A phenylalanine on a loop of the target lies at the centre of this site, with several binder side chains gathered around it. The target is an EscU/YscU/HrcU family switch protein from the type III secretion export apparatus of Enterobacterales, possibly a single domain of it, and the binder is a nanobody. All structures and binding effects here are predictions and may be mistaken.

Target sequence: MEYSTQELLDEPMKKVIRDSSAVIVNPTHVAIGIYFDPDNGIMPLVSLKCINDKALAVKAYAKKVGTPVVRYPELARKLYHKYHLFDVMIDQDLLNVMDILIWLKKIEIEGLLRDEMDYTCH

Starting nanobody: QVQLVESGGGLVQAGGSLRLSCAASGSTSSIYMEGWYRQAPGKERELVAAILIRGGITYYADSVKGRFTISRDNAKNTVYLQMNSLKPEDTAVYYCAAKSRLSNRRYWGQGTQVTVSS

In silico complex, binder last:
């Protein structure tokens, strides 16, 4: 069963999802949007923070519109607790998020991008 | 440093409208986000609306969607909150806030009182 994006997401949130570079998820609990706009001098920042039903709606809409969804539960939880909405990434989190964005770009160029990507570096 | 000065608050009847303004001055070139928060008596300050100065991304709290509009006049270095269809539960002190790309610190204005009567 799909969640209705009209019940949980308004047009501004849909635009945030479309314009985000990635959505980092803990599958059923947390969704964290990452917005990166280097052309305007903006380092990666938290574009959305959602939990539970809204996180599921965000994930579903991101898949529908082609915004990369990255499964990385530990990072999703860390970012949820450490950063406020529209905070820029700092320190090791900046490096980790940049690694994800570079990885996604490589996958996109190679034509291997899928609805949900699993980022488990162990 | 950045200074933020709010104006436009006041008393209005339910169903009415107000437009809040926030003029920014000082070292504003590093500001990438501006927003409006509100705090009702006995409640925590909550984010009401925000705008990324570049990129055109906006945010609205669920309680104000469809009624409030945030906008920015870059020439005047001023952000606005157009508040329509006001309800008594919108009564609060409204604060302008800005974020610098140099840190995650928020700059705050002094606040302006909005009171919506039945």
């Amino acid at each position: 069963m799909e969640y209705s994006t009209q019940e949980l997401l308004d047009e501004p949130m849909k635009k945030v999802i479309r314009d985000s570079s990635a959505v980092i998820v803990n599958p059923t609990h947390v969704a964290i949007g990452i917005y990166f706009d280097p052309d305007n001098g903006i380092m990666p920042l938290v574009s959305l923070k959602c939990i539970n039903d809204k996180a599921l709606a965000v994930k579903a809409y991101a898949k529908k519109v082609g915004t990369p969804v990255v499964r990385y539960p530990e990072l999703a939880r860390k970012l949820y607790h450490k950063y406020h909405l529209f905070d820029v990434m700092i320190d090791q989190d900046l490096l980790n998020v940049m690694d994800i964005l570079i990885w996604l770009k490589k996958i996109e160029i190679e034509g291997l991008l899928r609805d949900e990507m699993d980022y488990t570096c162990h | 440093q950045v200074q933020l000065v709010e104006s436009g608050g006041g008393l209005v009847q339910a169903g009415g409208s107000l437009r809040l303004s926030c003029a920014a001055s000082g070292s504003t070139s590093s500001i990438y986000m501006e927003g409006w928060y509100r705090q009702a008596p006995g409640k925590e300050r909550e984010l009401v609306a925000a705008i990324l100065i570049r990129g055109g991304i906006t945010y609205y709290a669920d309680s104000v969607k469809g009624r409030f509009t945030i906008s920015r006049d870059n020439a005047k270095n001023t952000v606005y909150l157009q508040m329509n269809s006001l309800k008594p539960e919108d009564t609060a002190v409204y604060y302008c806030a800005a974020k610098s790309r140099l840190s995650n610190r928020r700059y705050w204005g002094q606040g302006t009182q909005v009171t919506v009567s039945s």

Numbering runs sequentially along each chain and follows no antibody scheme. The central phenylalanine is target F86, initially surrounded by binder M33, A50, L52 and Y59. CDR2 also reaches target V16, Y35 and N40, while CDR3 meets D87 and V88. Each variant is compared with the parent, the best design so far.

With Y to N at position 32, in CDR1, the modelled interface improves. The tyrosine lay against target L45 and V88 and hydrogen-bonded to the F86 backbone, whereas asparagine only grazes L45. Binder L52 now reaches L45 and R106 bonds to the target's L85 backbone, although Y59 leaves F86 and K99 loses its salt bridge to D87. The smaller residue may let its neighbours settle more favourably. This variant becomes the parent.

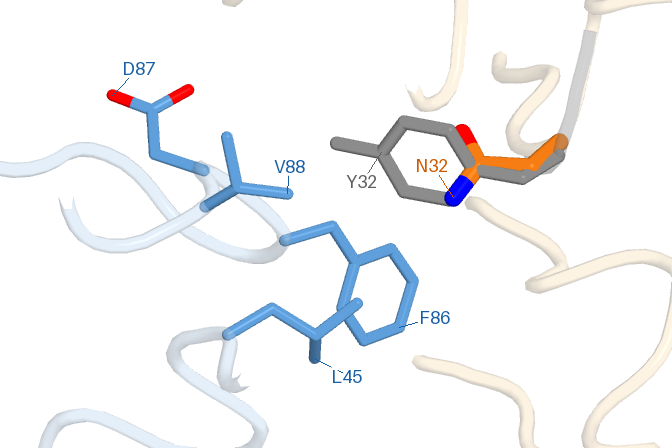
Y to N at position 32, with the old side chain gray, the new one orange, and target L45, F86, D87 and V88 blue. Each close-up shows one of several predicted models, with close polar atoms joined by dashes; the discussion ignores those that don't recur across predictions.

T to D at position 58, in CDR2, is expected to give a weaker binder. Threonine brushes target P12 and V16, and aspartate keeps only the light touch on V16. The binder's G56 backbone gains a hydrogen bond to target K15, but R54 comes away from N40. A charge may be poorly suited to these nonpolar neighbours, and threonine stays.

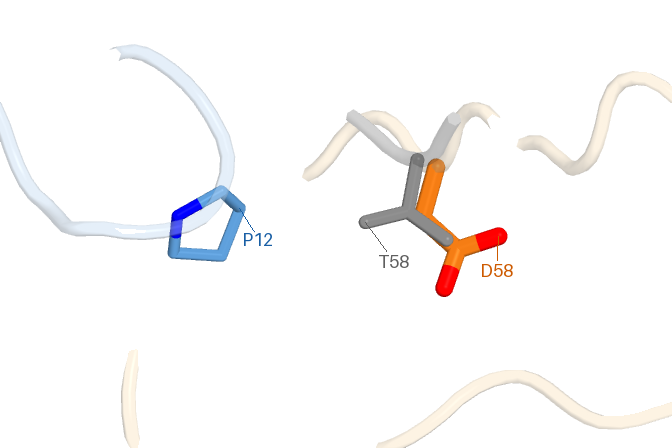
T to D at position 58, beside target P12.

The modelled interface deteriorates with L to V at position 52, also in CDR2. Leucine spans target Y35, L45 and F86, and the shorter valine misses Y35. Binder Y59 returns to F86, but R106 loses its bond to the L85 backbone. Valine probably underfills this hydrophobic space, and the parent keeps leucine.

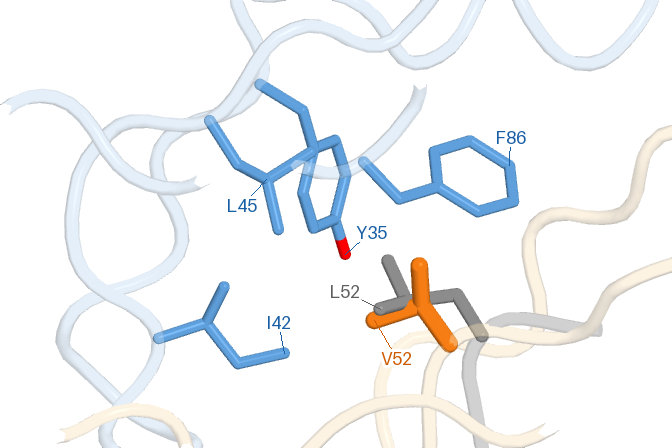
L to V at position 52, among target Y35, I42, L45 and F86.

Substituting G to D at position 56 yields what is expected to be a stronger binder. This CDR2 glycine hardly meets target K15, while aspartate rests against it. Opposite charges plausibly help, though no salt bridge is modelled. D56 is carried forward.

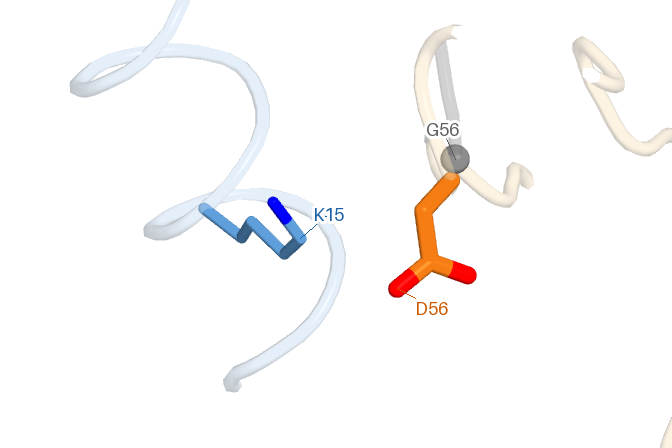
G to D at position 56, next to target K15.

L to I at position 52 makes the modelled interface deteriorate. Isoleucine keeps target F86 but loses Y35 and L45. Binder Y59 gains contact with F86, while K99 loses a hydrogen bond to that residue's backbone. Isoleucine is the same size as leucine, so shape is the likely issue: like valine, it branches close to the backbone. Leucine remains.

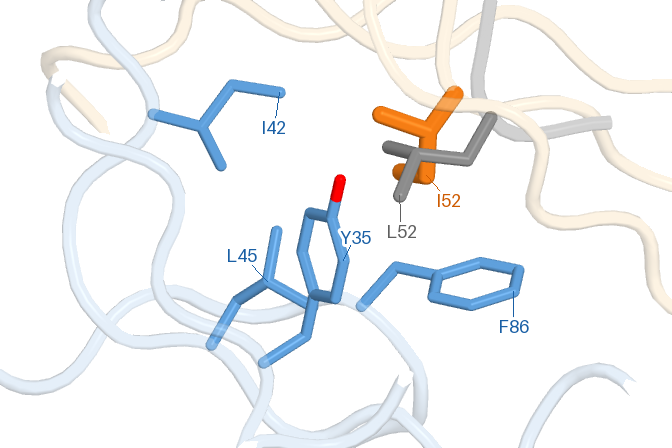
L to I at position 52, with target Y35, I42, L45 and F86.

The next variant combines R to Y at position 54 with T to I at position 58, and the modelled interface improves. Tyrosine lies on target N40 and I42, as arginine did, and isoleucine skims P12 and V16, as threonine did. The new contact is between R101, in CDR3, and target I42. Less polar side chains may suit both spots, but neither substitution can be credited alone. Both enter the parent.

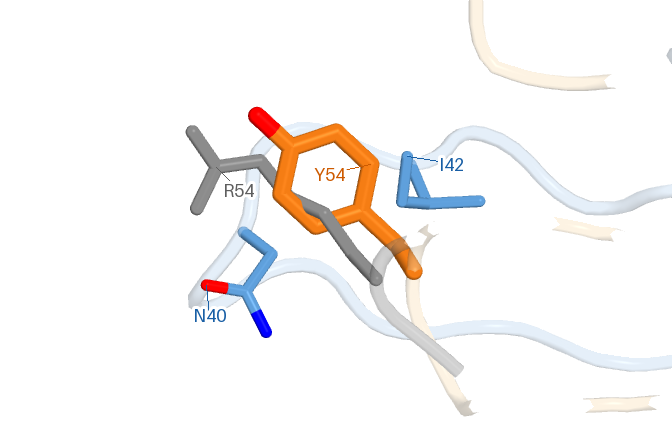
R to Y at position 54, beside target N40 and I42.

K to L at position 99, in CDR3, is expected to be a much weaker binder. Lysine donates a hydrogen bond to the backbone of target F86, and leucine can only lean against that residue. The bond from the binder's G55 backbone to K15 also goes, as does the R101 contact with I42. The loop edge seems to need a polar partner here, and a positive charge may also complement nearby D87. K99 is retained.

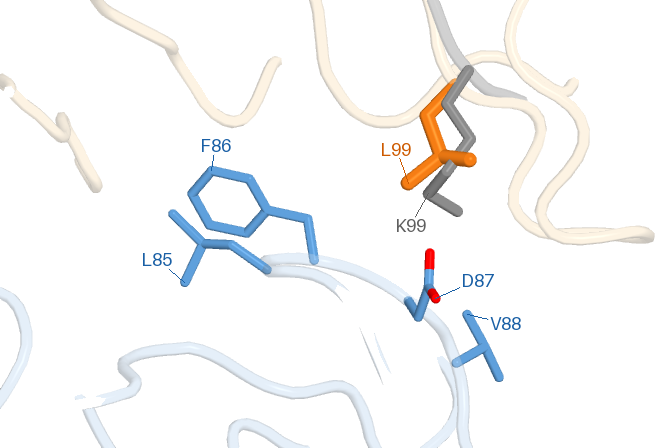
K to L at position 99, facing target L85, F86, D87 and V88.

When N to Y at position 32 restores the original residue, the modelled interface deteriorates. Asparagine is only just in touch with target I42 and L45. Tyrosine presses on both, reaches V88 and bonds to the F86 backbone, and binder K99 regains its salt bridge to D87. However, the G55 bond to K15, the R101 contact with I42 and the R106 bond to L85 all disappear. In two different backgrounds, then, the ring appears to make its own contacts at its neighbours' expense. N32 stays.

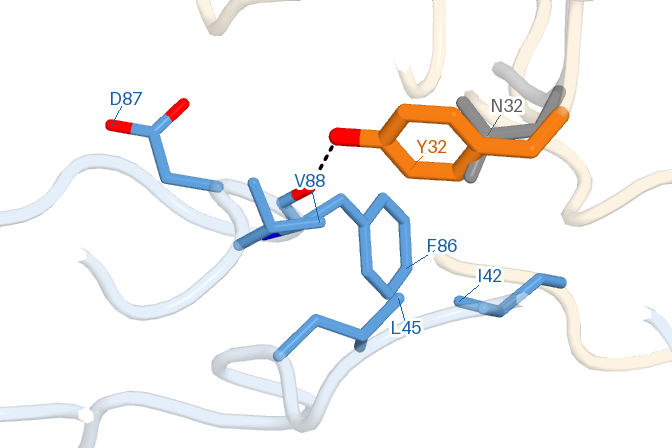
N to Y at position 32, with target I42, L45, F86, D87 and V88.

A weaker binder is expected from M to Y at position 33, in CDR1. Both side chains sit against target F86 and nothing else shifts, so the contacts do not explain the result. Flexible methionine may simply fit the ring better, and it is kept.

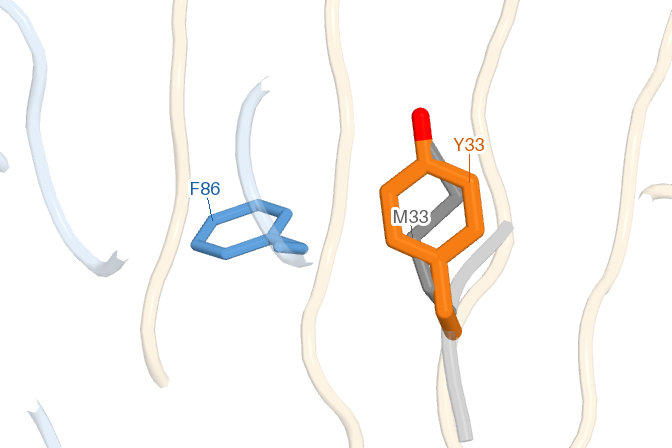
M to Y at position 33, against target F86.

Y to F at position 54 leaves the modelled interface essentially unchanged. Tyrosine rests on target N40 and I42, while phenylalanine only grazes these and D37, and the binder's G55 loses its bond to K15. The hydroxyl appears to matter little overall. The parent keeps tyrosine.

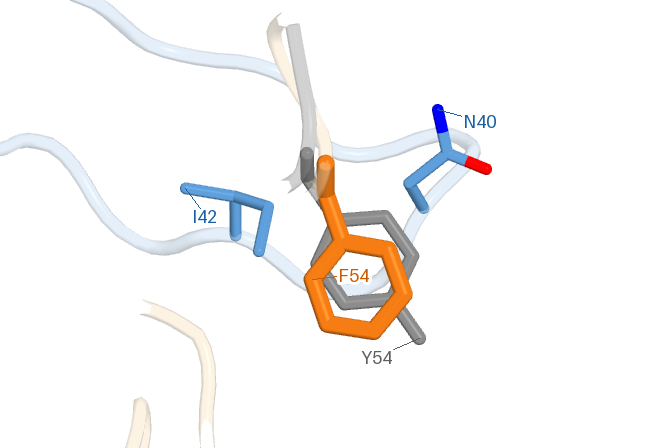
Y to F at position 54, near target N40 and I42.

With N to V at position 104, in CDR3, the modelled interface deteriorates sharply. Asparagine lies against target D87 and hydrogen-bonds to the V88 backbone, a bond the valine side chain cannot make. That loss is a plausible cause, but the variant has no reliable pose from which to read new contacts. N104 remains.

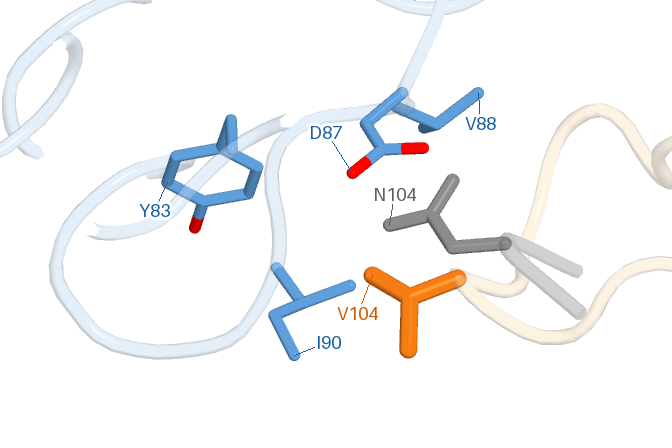
N to V at position 104, with target Y83, D87, V88 and I90.

Pairing L to I at position 52 with R to L at position 106 is expected to produce a far weaker binder. In the parent, L52 contacts target Y35 and L45, and R106 both bonds to the L85 backbone and forms a salt bridge with D87. The variant cannot be placed on the target with confidence. Leucine at 106 can make neither polar interaction, but I52 was already unfavourable alone, so their shares are uncertain. Neither is kept.

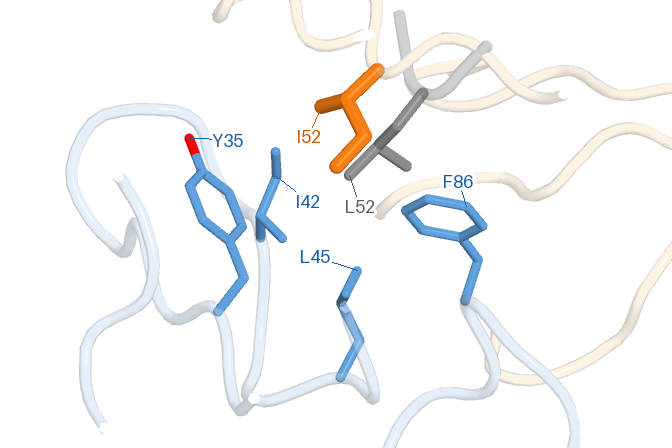
L to I at position 52, shown with target Y35, I42, L45 and F86.

G to L at position 55, together with N to M at position 104, causes the modelled interface to deteriorate greatly. The parent's G55 backbone bonds to target K15, and N104 engages D87 and the V88 backbone. The variant's binding position is too uncertain to interpret. Methionine, like valine, lacks the amide at 104, and leucine may strain the CDR2 turn, but the effects cannot be separated. The parent stands.

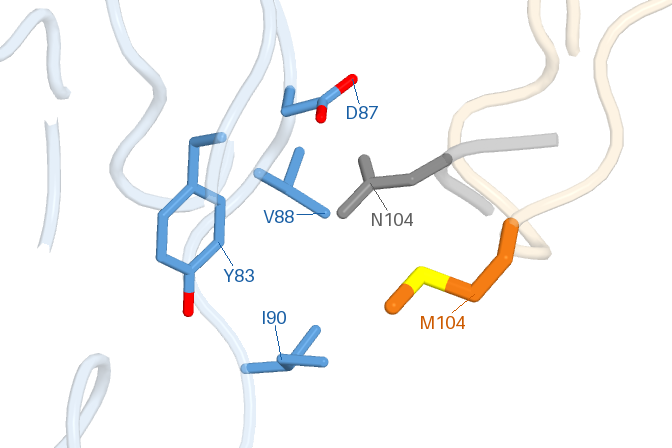
N to M at position 104, with the variant laid onto the earlier design's pose near target Y83, D87, V88 and I90.

M to N at position 33 is expected to weaken binding greatly. Asparagine still contacts target F86, and the binder even gains a K99 salt bridge to D87 and N104 packing on V88. The contacts therefore do not account for the drop. A short polar amide is probably a poor replacement for methionine against an aromatic ring, and M33 stays.

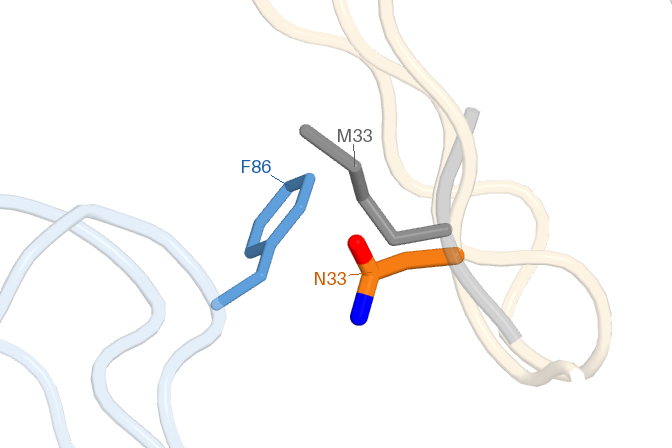
M to N at position 33, beside target F86.

After I to L at position 57, in CDR2, the modelled interface improves. Both residues touch target V16, Y35 and F86, so no new partner explains the gain. Moving the branch away from the backbone may allow a more comfortable fit. L57 joins the parent.

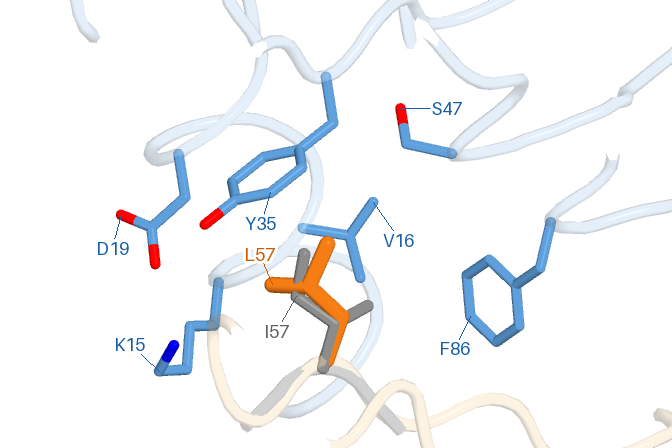
I to L at position 57, among target K15, V16, D19, Y35, S47 and F86.

L to M at position 57 is expected to bind about as well as the parent. Methionine keeps target V16, Y35 and F86 and extends to D19 and S47. Nonpolar contact with these polar residues seems to add little, and leucine is retained.

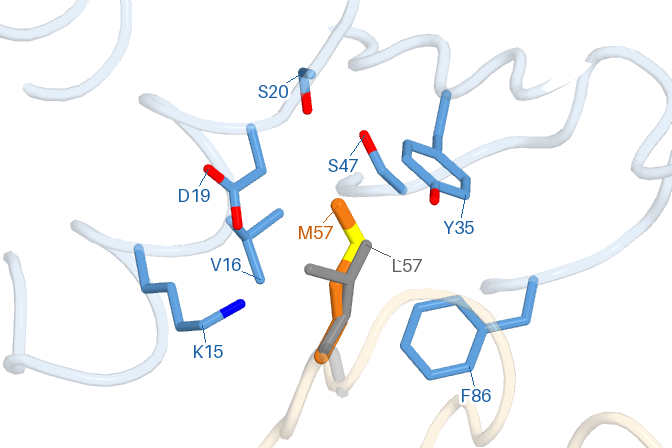
L to M at position 57, with target K15, V16, D19, S20, Y35, S47 and F86.

The best design overall carries N32, Y54, D56, L57 and I58. Its interface is modelled with confidence, and it is expected to be a much stronger binder than the starting nanobody.

Final nanobody: QVQLVESGGGLVQAGGSLRLSCAASGSTSSINMEGWYRQAPGKERELVAAILIYGDLIYYADSVKGRFTISRDNAKNTVYLQMNSLKPEDTAVYYCAAKSRLSNRRYWGQGTQVTVSS

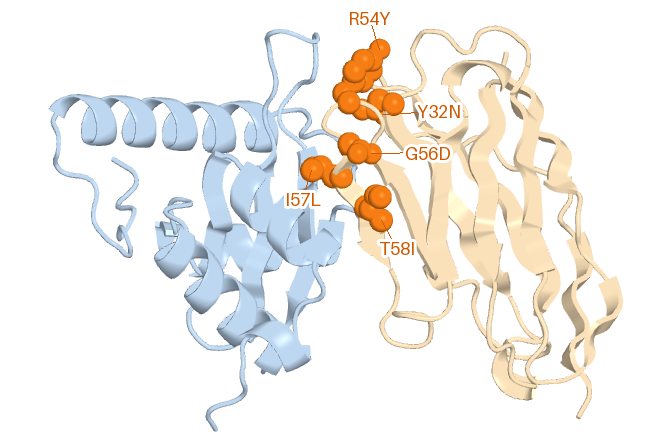
The final complex, with the target pale blue, the binder pale orange, and side chains that differ from the start as orange spheres.

The predictions favour a well-fitted hydrophobic cover over target F86, Y35, L45 and V16: methionine at binder position 33, leucine at 52, and leucine or methionine at 57. Along the target's L85 to V88 loop they favour polar side chains, with K99 and N104 bonding to the backbone and, less certainly, R106 bridging to D87. At the margins they favour a small residue such as asparagine at 32 and aspartate at 56 near target K15. They also support tyrosine or phenylalanine at 54 by target N40 and I42, tested alongside isoleucine at 58 by P12. They argue against tyrosine at 32, tyrosine or asparagine at 33, early branching at 52 or 57, aspartate at 58, and nonpolar replacements for the CDR3 hydrogen bonders.